The target was H0018 of Bacteriophage VT1-Sakai, from an uncultured Caudovirales phage, and the binder was a 75-residue minibinder.

Target sequence: MTTYTNTSYVAKDVGASPSTLMTVAGATTAAITSLVVANTTVAAITTDVYFTRSAVDYYIVKGADVPIGGALEVMQGSRIVLIAADVLKVATNASSSADVIVSVLNAS

Starting binder, the first incumbent: SLEEEFLEILLEFVENLIAQLRQAKKTGDKPEAKDAAKAMRAIAAELEDAEDLTPEQRELFEELQEVIEEYEKSQ

The two are predicted to dock like this:
Amino acid sequence: MTTYTNTSYVAKDVGASPSTLMTVAGATTAAITSLVVANTTVAAITTDVYFTRSAVDYYIVKGADVPIGGALEVMQGSRIVLIAADVLKVATNASSSADVIVSVLNAS
Amino acid sequence: SLEEEFLEILLEFVENLIAQLRQAKKTGDKPEAKDAAKAMRAIAAELEDAEDLTPEQRELFEELQEVIEEYEKSQ
Repeated sequence: MTTYTNTSYVAKDVGASPSTLMTVAGATTAAITSLVVANTTVAAITTDVYFTRSAVDYYIVKGADVPIGGALEVMQGSRIVLIAADVLKVATNASSSADVIVSVLNAS
Repeated sequence: SLEEEFLEILLEFVENLIAQLRQAKKTGDKPEAKDAAKAMRAIAAELEDAEDLTPEQRELFEELQEVIEEYEKSQ
């Protein structure tokens, strides 16, 4: 029997050191439904969003602009599915510069 | 339903995975092909238990299984 749940994960004050948004649990497949990077500074920033699978980093966006007073919806209609042990990560180019929310639909 | 929403996302992603595996094989990128195949196997296992695939979705699932088999024979 497969169980389907909606879950969200957050990271506050994301900066240049990558923050882990989520790690996909065993026997779980996670479909990303939205991912928002909100600029909390008074300057434009850039953001990297990627996942690590088998010690390799796969970028969803790299160096994407997030404007002053704005937010970036990273998915932009793309369909990305993560599998067990994948680690979803985010970083920016400035310390404590973004709050990030990811919404996922899990099948387990 | 959540299952219907999940399957729509998953099967659209399957189309992208098949393309990724074919490209990785064409360019000789063995680590990328291996990672794509790993994801494809996990997704095929998830789809095996799905009860309500449309005919179009079932065709794509069958294509996924064929692509996995072809890759595994070529290893």

Every structure and every verdict on binding in this talk was computed by structure prediction; none was measured at the bench.

## Round 1: I43L

The I43L variant's predicted affinity for the target was maintained, so the incumbent stayed as it was. Ile43 sat on the binder's helix 2 and only grazed the target's Val81. Leu43 made similarly light contact, now with Thr29, Val81 and Ile83. The likely reason is that one greasy side chain replaced another of the same size, at a spot where neither was pressed hard against the target.

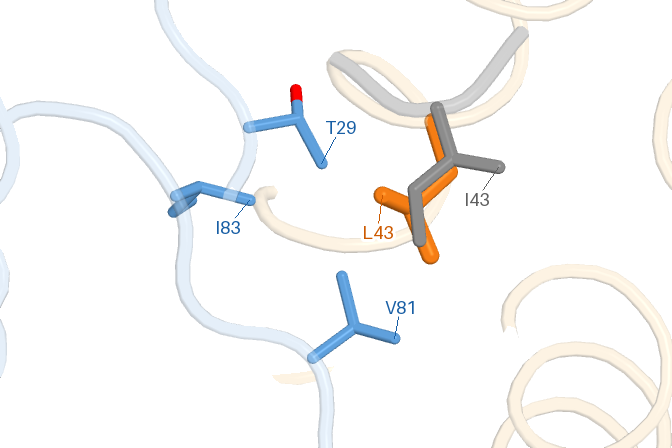
Close-up of I43L, with the old side chain in gray, the new one in orange and the target's Thr29, Val81 and Ile83 in blue. In every panel, a dashed line is a polar contact in that particular model; the description keeps to bonds found in a majority of the models.

## Round 2: K38R

For the binder in complex with the target, K38R was predicted to be an affinity-reducing change, and the incumbent was kept. Lys38, on helix 2, did two jobs: it hydrogen-bonded to the target's Ser54 and lay against Ile83. Arg38 kept the hydrogen bond but lost Ile83, and it came close to the target's Arg53. Nearby, the binder's Asp35 also lost its packing on Tyr58. Two positive charges near each other repel, which probably explains at least part of the loss.

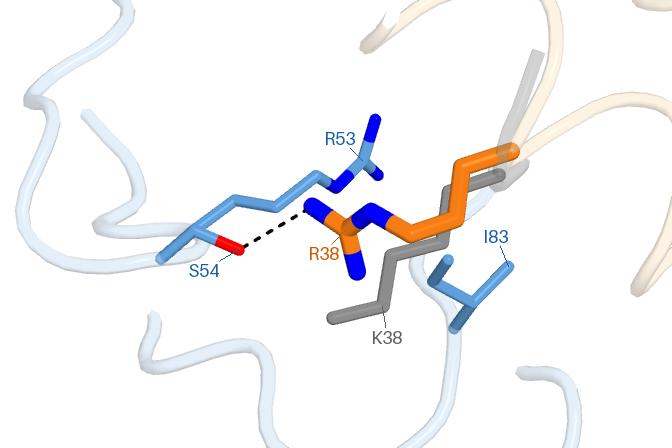
Close-up of K38R, with the target's Arg53, Ser54 and Ile83.

## Round 3: F6M, L10I, D35N and E46I

Outcome of F6M, L10I, D35N and E46I together: predicted to destabilize the complex with the target, by a large margin. The incumbent stayed. In it, Phe6 on helix 1 filled a patch made by Tyr4, Thr29, Ala31, Leu105 and Ala107, while Leu10 sat on Val81. On helix 2, Asp35 packed on Arg53 and Tyr58 and hydrogen-bonded to Tyr58, and Glu46 rested on Ala107. The model gave no trustworthy placement for the variant, so there were no new contacts to compare. All four mutations altered residues that touched the target, and this round could not say which did the harm.

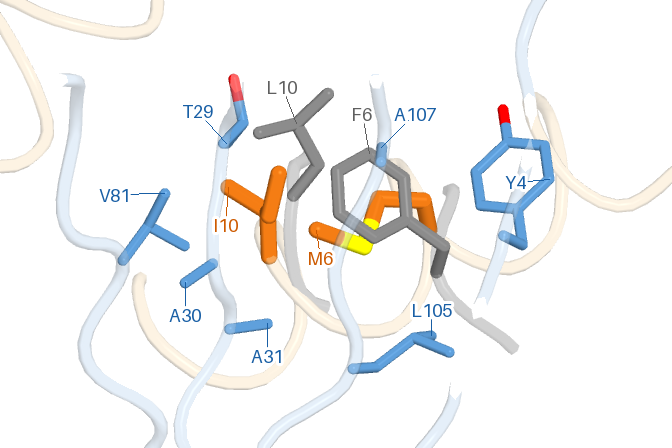
Close-up of F6M and L10I, with the target's Tyr4, Thr29, Ala30, Ala31, Val81, Leu105 and Ala107.

## Round 4: K26A

The K26A variant's predicted affinity was maintained, and the incumbent went on unchanged. Lys26, on helix 1, had no lasting contact with the target, and neither did Ala26. Removing a long charged side chain probably cost nothing because the target was not there to feel it.

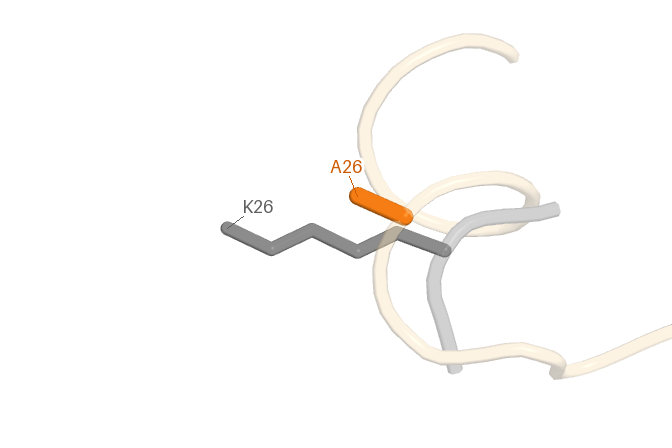
Close-up of K26A, where no target residue lies close enough to be drawn.

## Round 5: E3K

For the binder in complex with the target, E3K was predicted to be an affinity-neutral change, and the incumbent stayed. Glu3, near the start of helix 1, packed on the target's Tyr4, and Lys3 did the same. The mutation reversed the charge, yet the contact survived. That suggests the spot used the length of the side chain more than its charge.

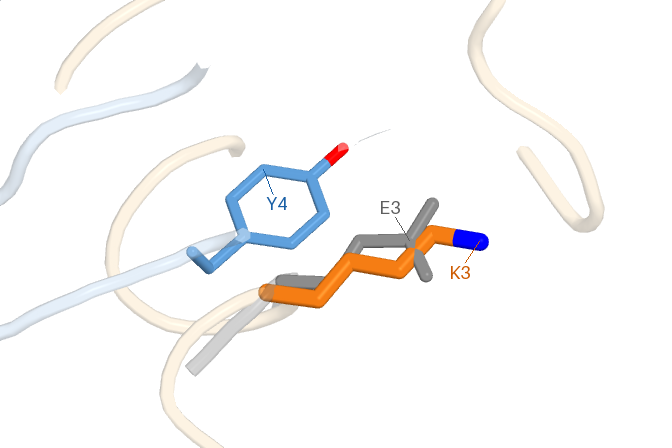
Close-up of E3K, with the target's Tyr4.

## Round 6: F13E, I18M, Q20E and D35N

Outcome of F13E, I18M, Q20E and D35N together: predicted to stabilize the complex with the target. This variant became the new incumbent, carrying all four mutations. Phe13, on helix 1, had packed on Arg79, Ile80 and Val81; Glu13 kept only Val81. Residues 18 and 20 touched nothing on the target before or after. On helix 2, Asn35 still packed on Arg53 and hydrogen-bonded to Tyr58, and it added hydrogen bonds to Ser54 and to the backbone of Arg53. The binder's Glu32 now packed on and hydrogen-bonded to Tyr58, while Glu12 lost its packing on Arg79 but kept its salt bridge there. The extra polar contacts around residue 35 may have helped, but the four mutations came as a set and the credit cannot be divided.

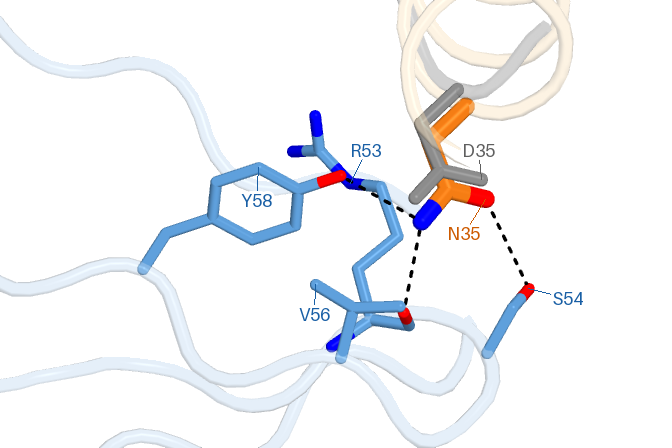
Close-up of D35N, with the target's Arg53, Ser54, Val56 and Tyr58.

## Round 7: L2Y, E13M, K38L and E46N

The predicted affinity of the variant with L2Y, E13M, K38L and E46N decreased sharply, and the incumbent held. Before the change, Leu2 packed on Tyr4 and Leu105, Glu13 on Val81, and Glu46 on Ala107, while Lys38 bridged Ser54 and Ile83. Afterwards the prediction offered no pose worth reading. Leu38 could not have made the hydrogen bond to Ser54, which is one plausible cost among four mutations that were never separated.

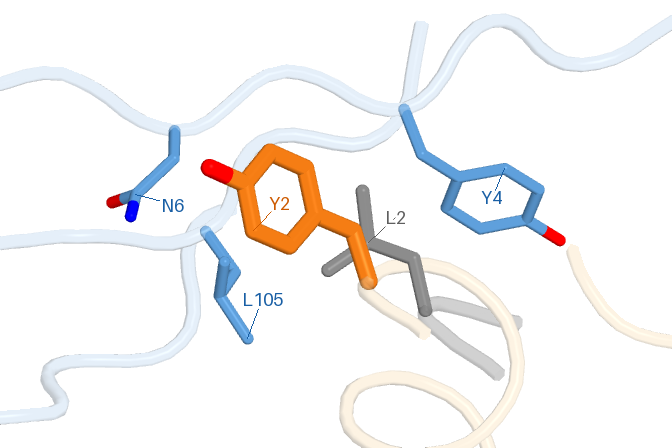
Close-up of L2Y, with the target's Tyr4, Asn6 and Leu105.

## Round 8: E5D, E12R, E32R and A42L

For the binder in complex with the target, E5D, E12R, E32R and A42L together were predicted to be a strongly affinity-reducing change. The incumbent stayed. Glu5 had packed on Leu105, Glu12 had held a salt bridge with Arg79, Glu32 had engaged Tyr58, and the small Ala42 had nestled against Ile83. No dependable pose came back for the variant. E12R put a positive charge where the partner was also positive, a likely contributor, though the round did not isolate it.

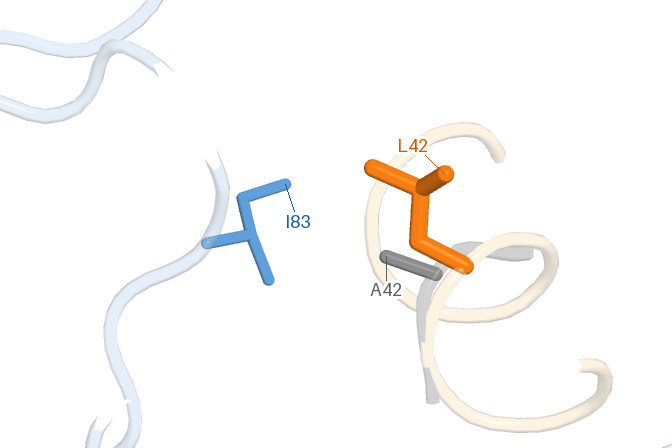
Close-up of A42L, with the target's Ile83.

## Round 9: E3L, L10P, E13L and E32D

Outcome of E3L, L10P, E13L and E32D together: predicted to destabilize the complex with the target, again by a wide margin. The incumbent was retained. Its Glu3 lay on Tyr4, Leu10 and Glu13 both on Val81, and Glu32 on Tyr58 with a hydrogen bond. The variant had no reliable placement. Proline disrupts helices, and residue 10 lies well inside helix 1, so L10P is a natural suspect, though not a proven one.

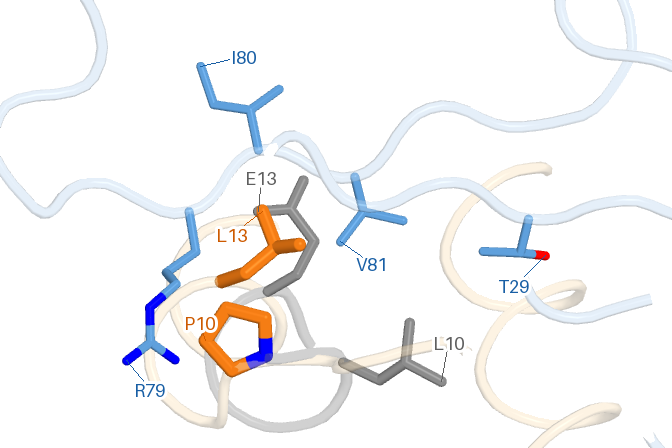
Close-up of E13L and L10P, with the variant laid onto the earlier design's pose and the target's Thr29, Arg79, Ile80 and Val81 shown.

## Round 10: E5K, E13L, I43K and E46D

The predicted affinity of the variant with E5K, E13L, I43K and E46D fell a long way, and the incumbent remained. Glu5 had packed on Leu105, Glu13 and Ile43 on Val81, and Glu46 on Ala107. Once more the model could not settle the binder on the target. I43K set a charged group beside greasy Val81, which may have hurt, but three other mutations came with it.

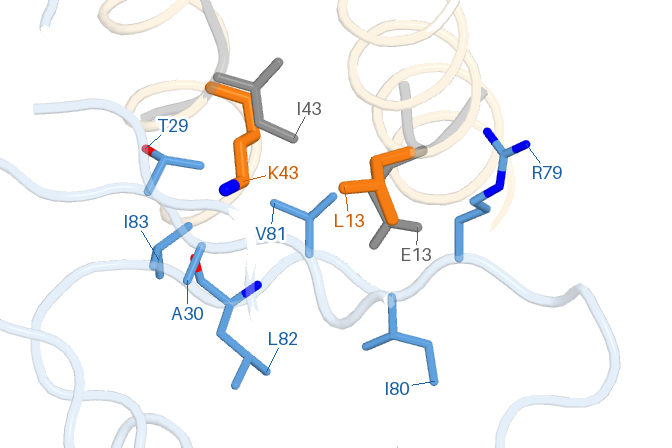
Close-up of E13L and I43K, with the variant laid onto the earlier design's pose and the target's Thr29, Ala30, Arg79, Ile80, Val81, Leu82 and Ile83 shown.

## Round 11: E32Y

For the binder in complex with the target, E32Y was predicted to be an affinity-neutral change, so the incumbent was kept. Glu32, on helix 2, had both packed on and hydrogen-bonded to the target's Tyr58. Tyr32 kept the packing and lost the hydrogen bond, while the binder's Glu12 regained its packing on Arg79. An aromatic side chain suits an aromatic neighbor, which may have made up for the lost bond.

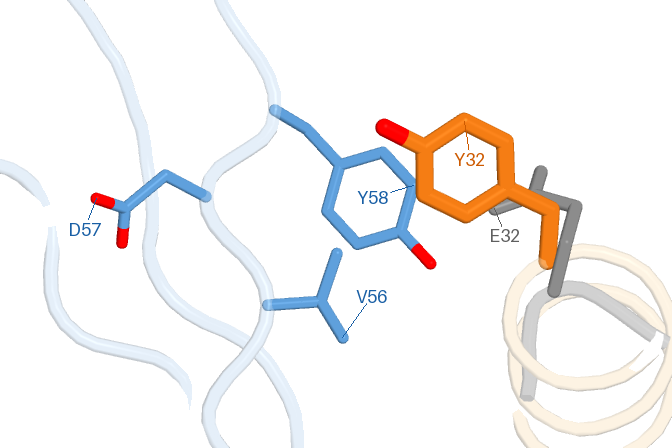
Close-up of E32Y, with the target's Val56, Asp57 and Tyr58.

## Round 12: P31V

Outcome of P31V: predicted to stabilize the complex with the target, and the variant became the new incumbent. Pro31, on helix 2, had no steady contact with the target; Val31 just brushed Val56. Meanwhile Asn35 lost its hydrogen bonds to Ser54 and to the backbone of Arg53. On balance the contacts do not explain the gain. Valine lacks proline's constraint on the backbone, so the benefit may have come from within the binder.

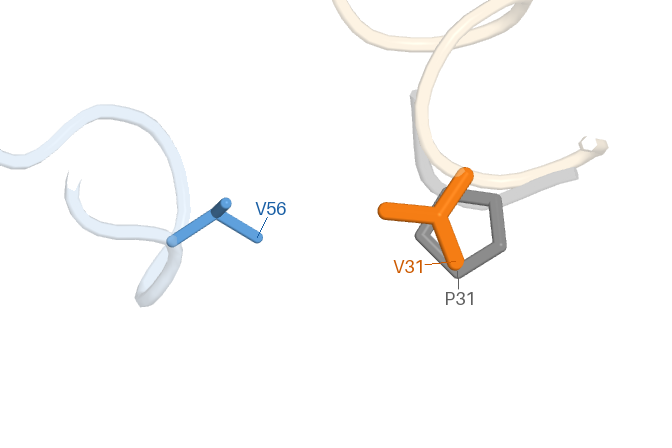
Close-up of P31V, with the target's Val56.

## Round 13: F6I, I9V, E13D and E32Q

The predicted affinity of the variant with F6I, I9V, E13D and E32Q dropped steeply, and the incumbent stayed. Phe6 now covered Tyr4, Thr29, Ala30, Ala31, Leu105, Asn106 and Ala107. Ile9 packed on Ala31 and Arg79, Glu13 on Val81, and Glu32 on Tyr58. The variant yielded no believable pose. F6I and I9V both trimmed greasy side chains at the interface, which could have left gaps, but the blame is shared among all four.

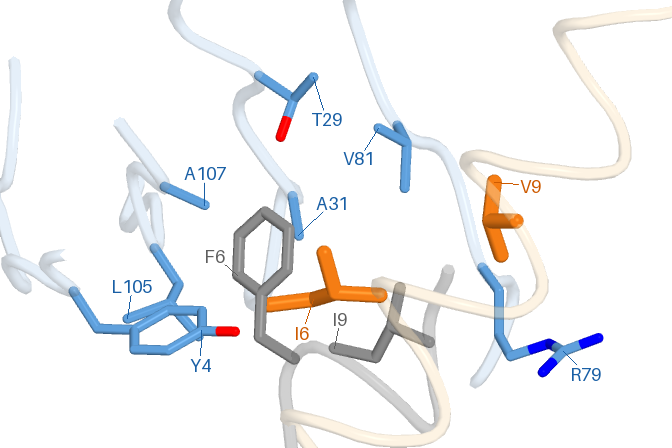
Close-up of F6I and I9V, with the target's Tyr4, Thr29, Ala31, Arg79, Val81, Leu105 and Ala107.

## Round 14: L2R, I9L, E32Q and A42I

For the binder in complex with the target, L2R, I9L, E32Q and A42I together were predicted to be a strongly affinity-reducing change. The incumbent stood. Leu2 had packed on Tyr4, Ile9 on Ala31 and Arg79, Glu32 on Tyr58, and Ala42 on Ile83. The variant's position on the target could not be trusted. A42I put a bulkier side chain where a small one had fitted against Ile83, one possible cause among four.

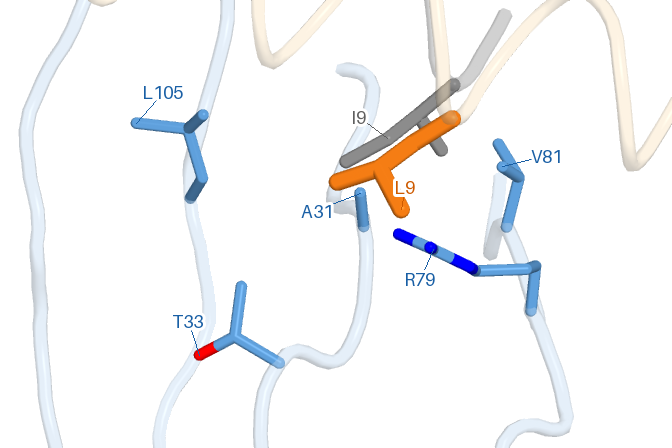
Close-up of I9L, with the target's Ala31, Thr33, Arg79, Val81 and Leu105.

## Round 15: F6M

Outcome of F6M: predicted to stabilize the complex with the target, and the variant became the new incumbent. Met6 touched the same seven target residues as Phe6. Elsewhere, Glu46 gained a hydrogen bond from its backbone to Thr2 and one from its side chain to the backbone of Thr29, while Ile43 lost its packing on Val81. Methionine is slim and flexible, so it may have filled the same patch while letting the helices settle better. F6M had also been part of the failed set in round 3, on an earlier incumbent.

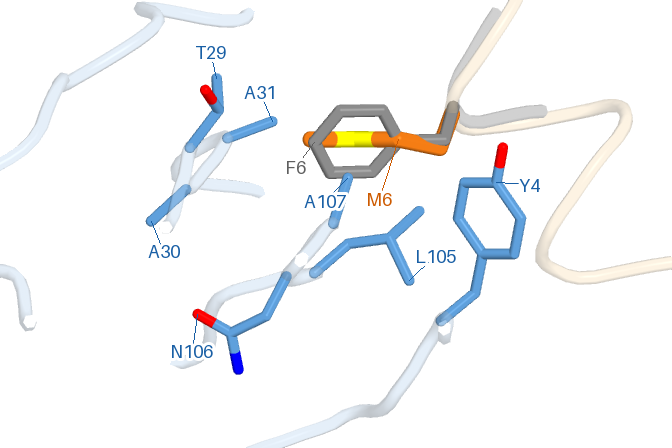
Close-up of F6M, with the target's Tyr4, Thr29, Ala30, Ala31, Leu105, Asn106 and Ala107.

## Round 16: N16K

The N16K variant's predicted affinity was maintained, and the incumbent was not replaced. Asn16, on helix 1, had no steady contact with the target, and Lys16 found none. The added charge probably had nothing on the target to act on.

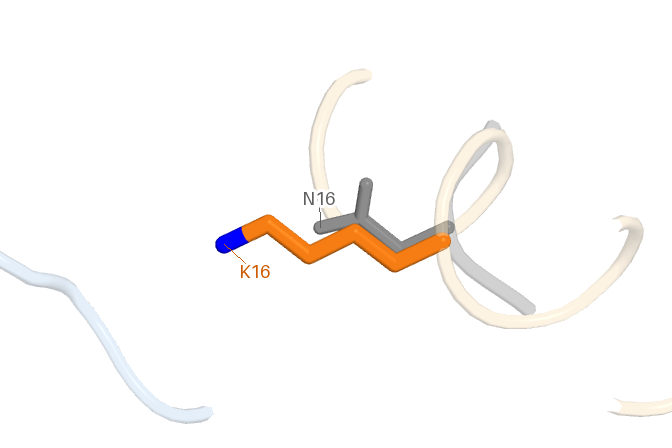
Close-up of N16K, where no target residue lies close enough to be drawn.

## The final design

The overall best was the incumbent from round 15, carrying F6M, F13E, I18M, Q20E, P31V and D35N. It was predicted to bind far better than the starting design.

Final binder: SLEEEMLEILLEEVENLMAELRQAKKTGDKVEAKNAAKAMRAIAAELEDAEDLTPEQRELFEELQEVIEEYEKSQ

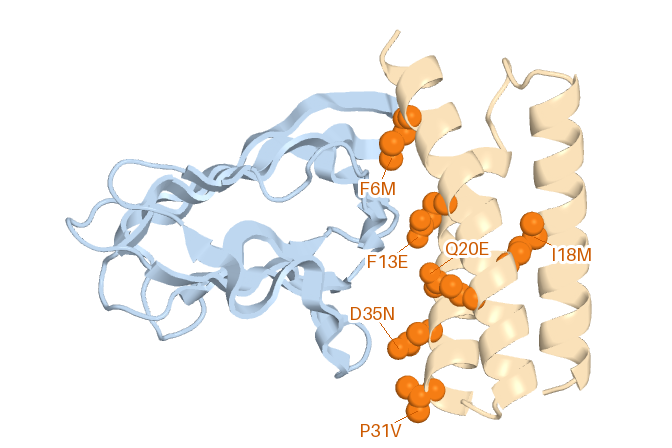
The whole final complex, with the target in pale blue, the binder in pale orange and the side chains that differ from the start as orange spheres.

## What this target wants from a binder

The predictions favored a greasy stripe along helix 1. Leu2, residue 6, Ile9 and Leu10 covered Tyr4, Ala31, Val81, Leu105 and their neighbors. Residue 6 was the clearest case, because methionine beat phenylalanine there when tested alone. Changes at 2, 9 and 10 appeared only in sets that failed, so keeping those residues is the cautious choice.

Beside that stripe, Glu12 met Arg79 with opposite charge, and a positive side chain there is best avoided. Glu13 arrived in a set that improved the design, and the sets that replaced it all failed, though never on its account alone.

Helix 2 called for polar side chains that could also pack. Lys38 served Ser54 and Ile83 together, and arginine did worse in a direct test. Asn35 suited Arg53 and Tyr58, while residue 32 tolerated either glutamate or tyrosine against Tyr58. Small Ala42 and hydrogen-bonding Glu46 look worth keeping, on the weaker evidence of mixed sets. Valine was favored over proline at 31, for reasons the contacts leave open.

Positions 16 and 26, away from the target, offered little to gain in the changes tried. The predictions also favored small steps: single mutations could be read one by one, while most sets of four at the interface lost the pose and hid the cause.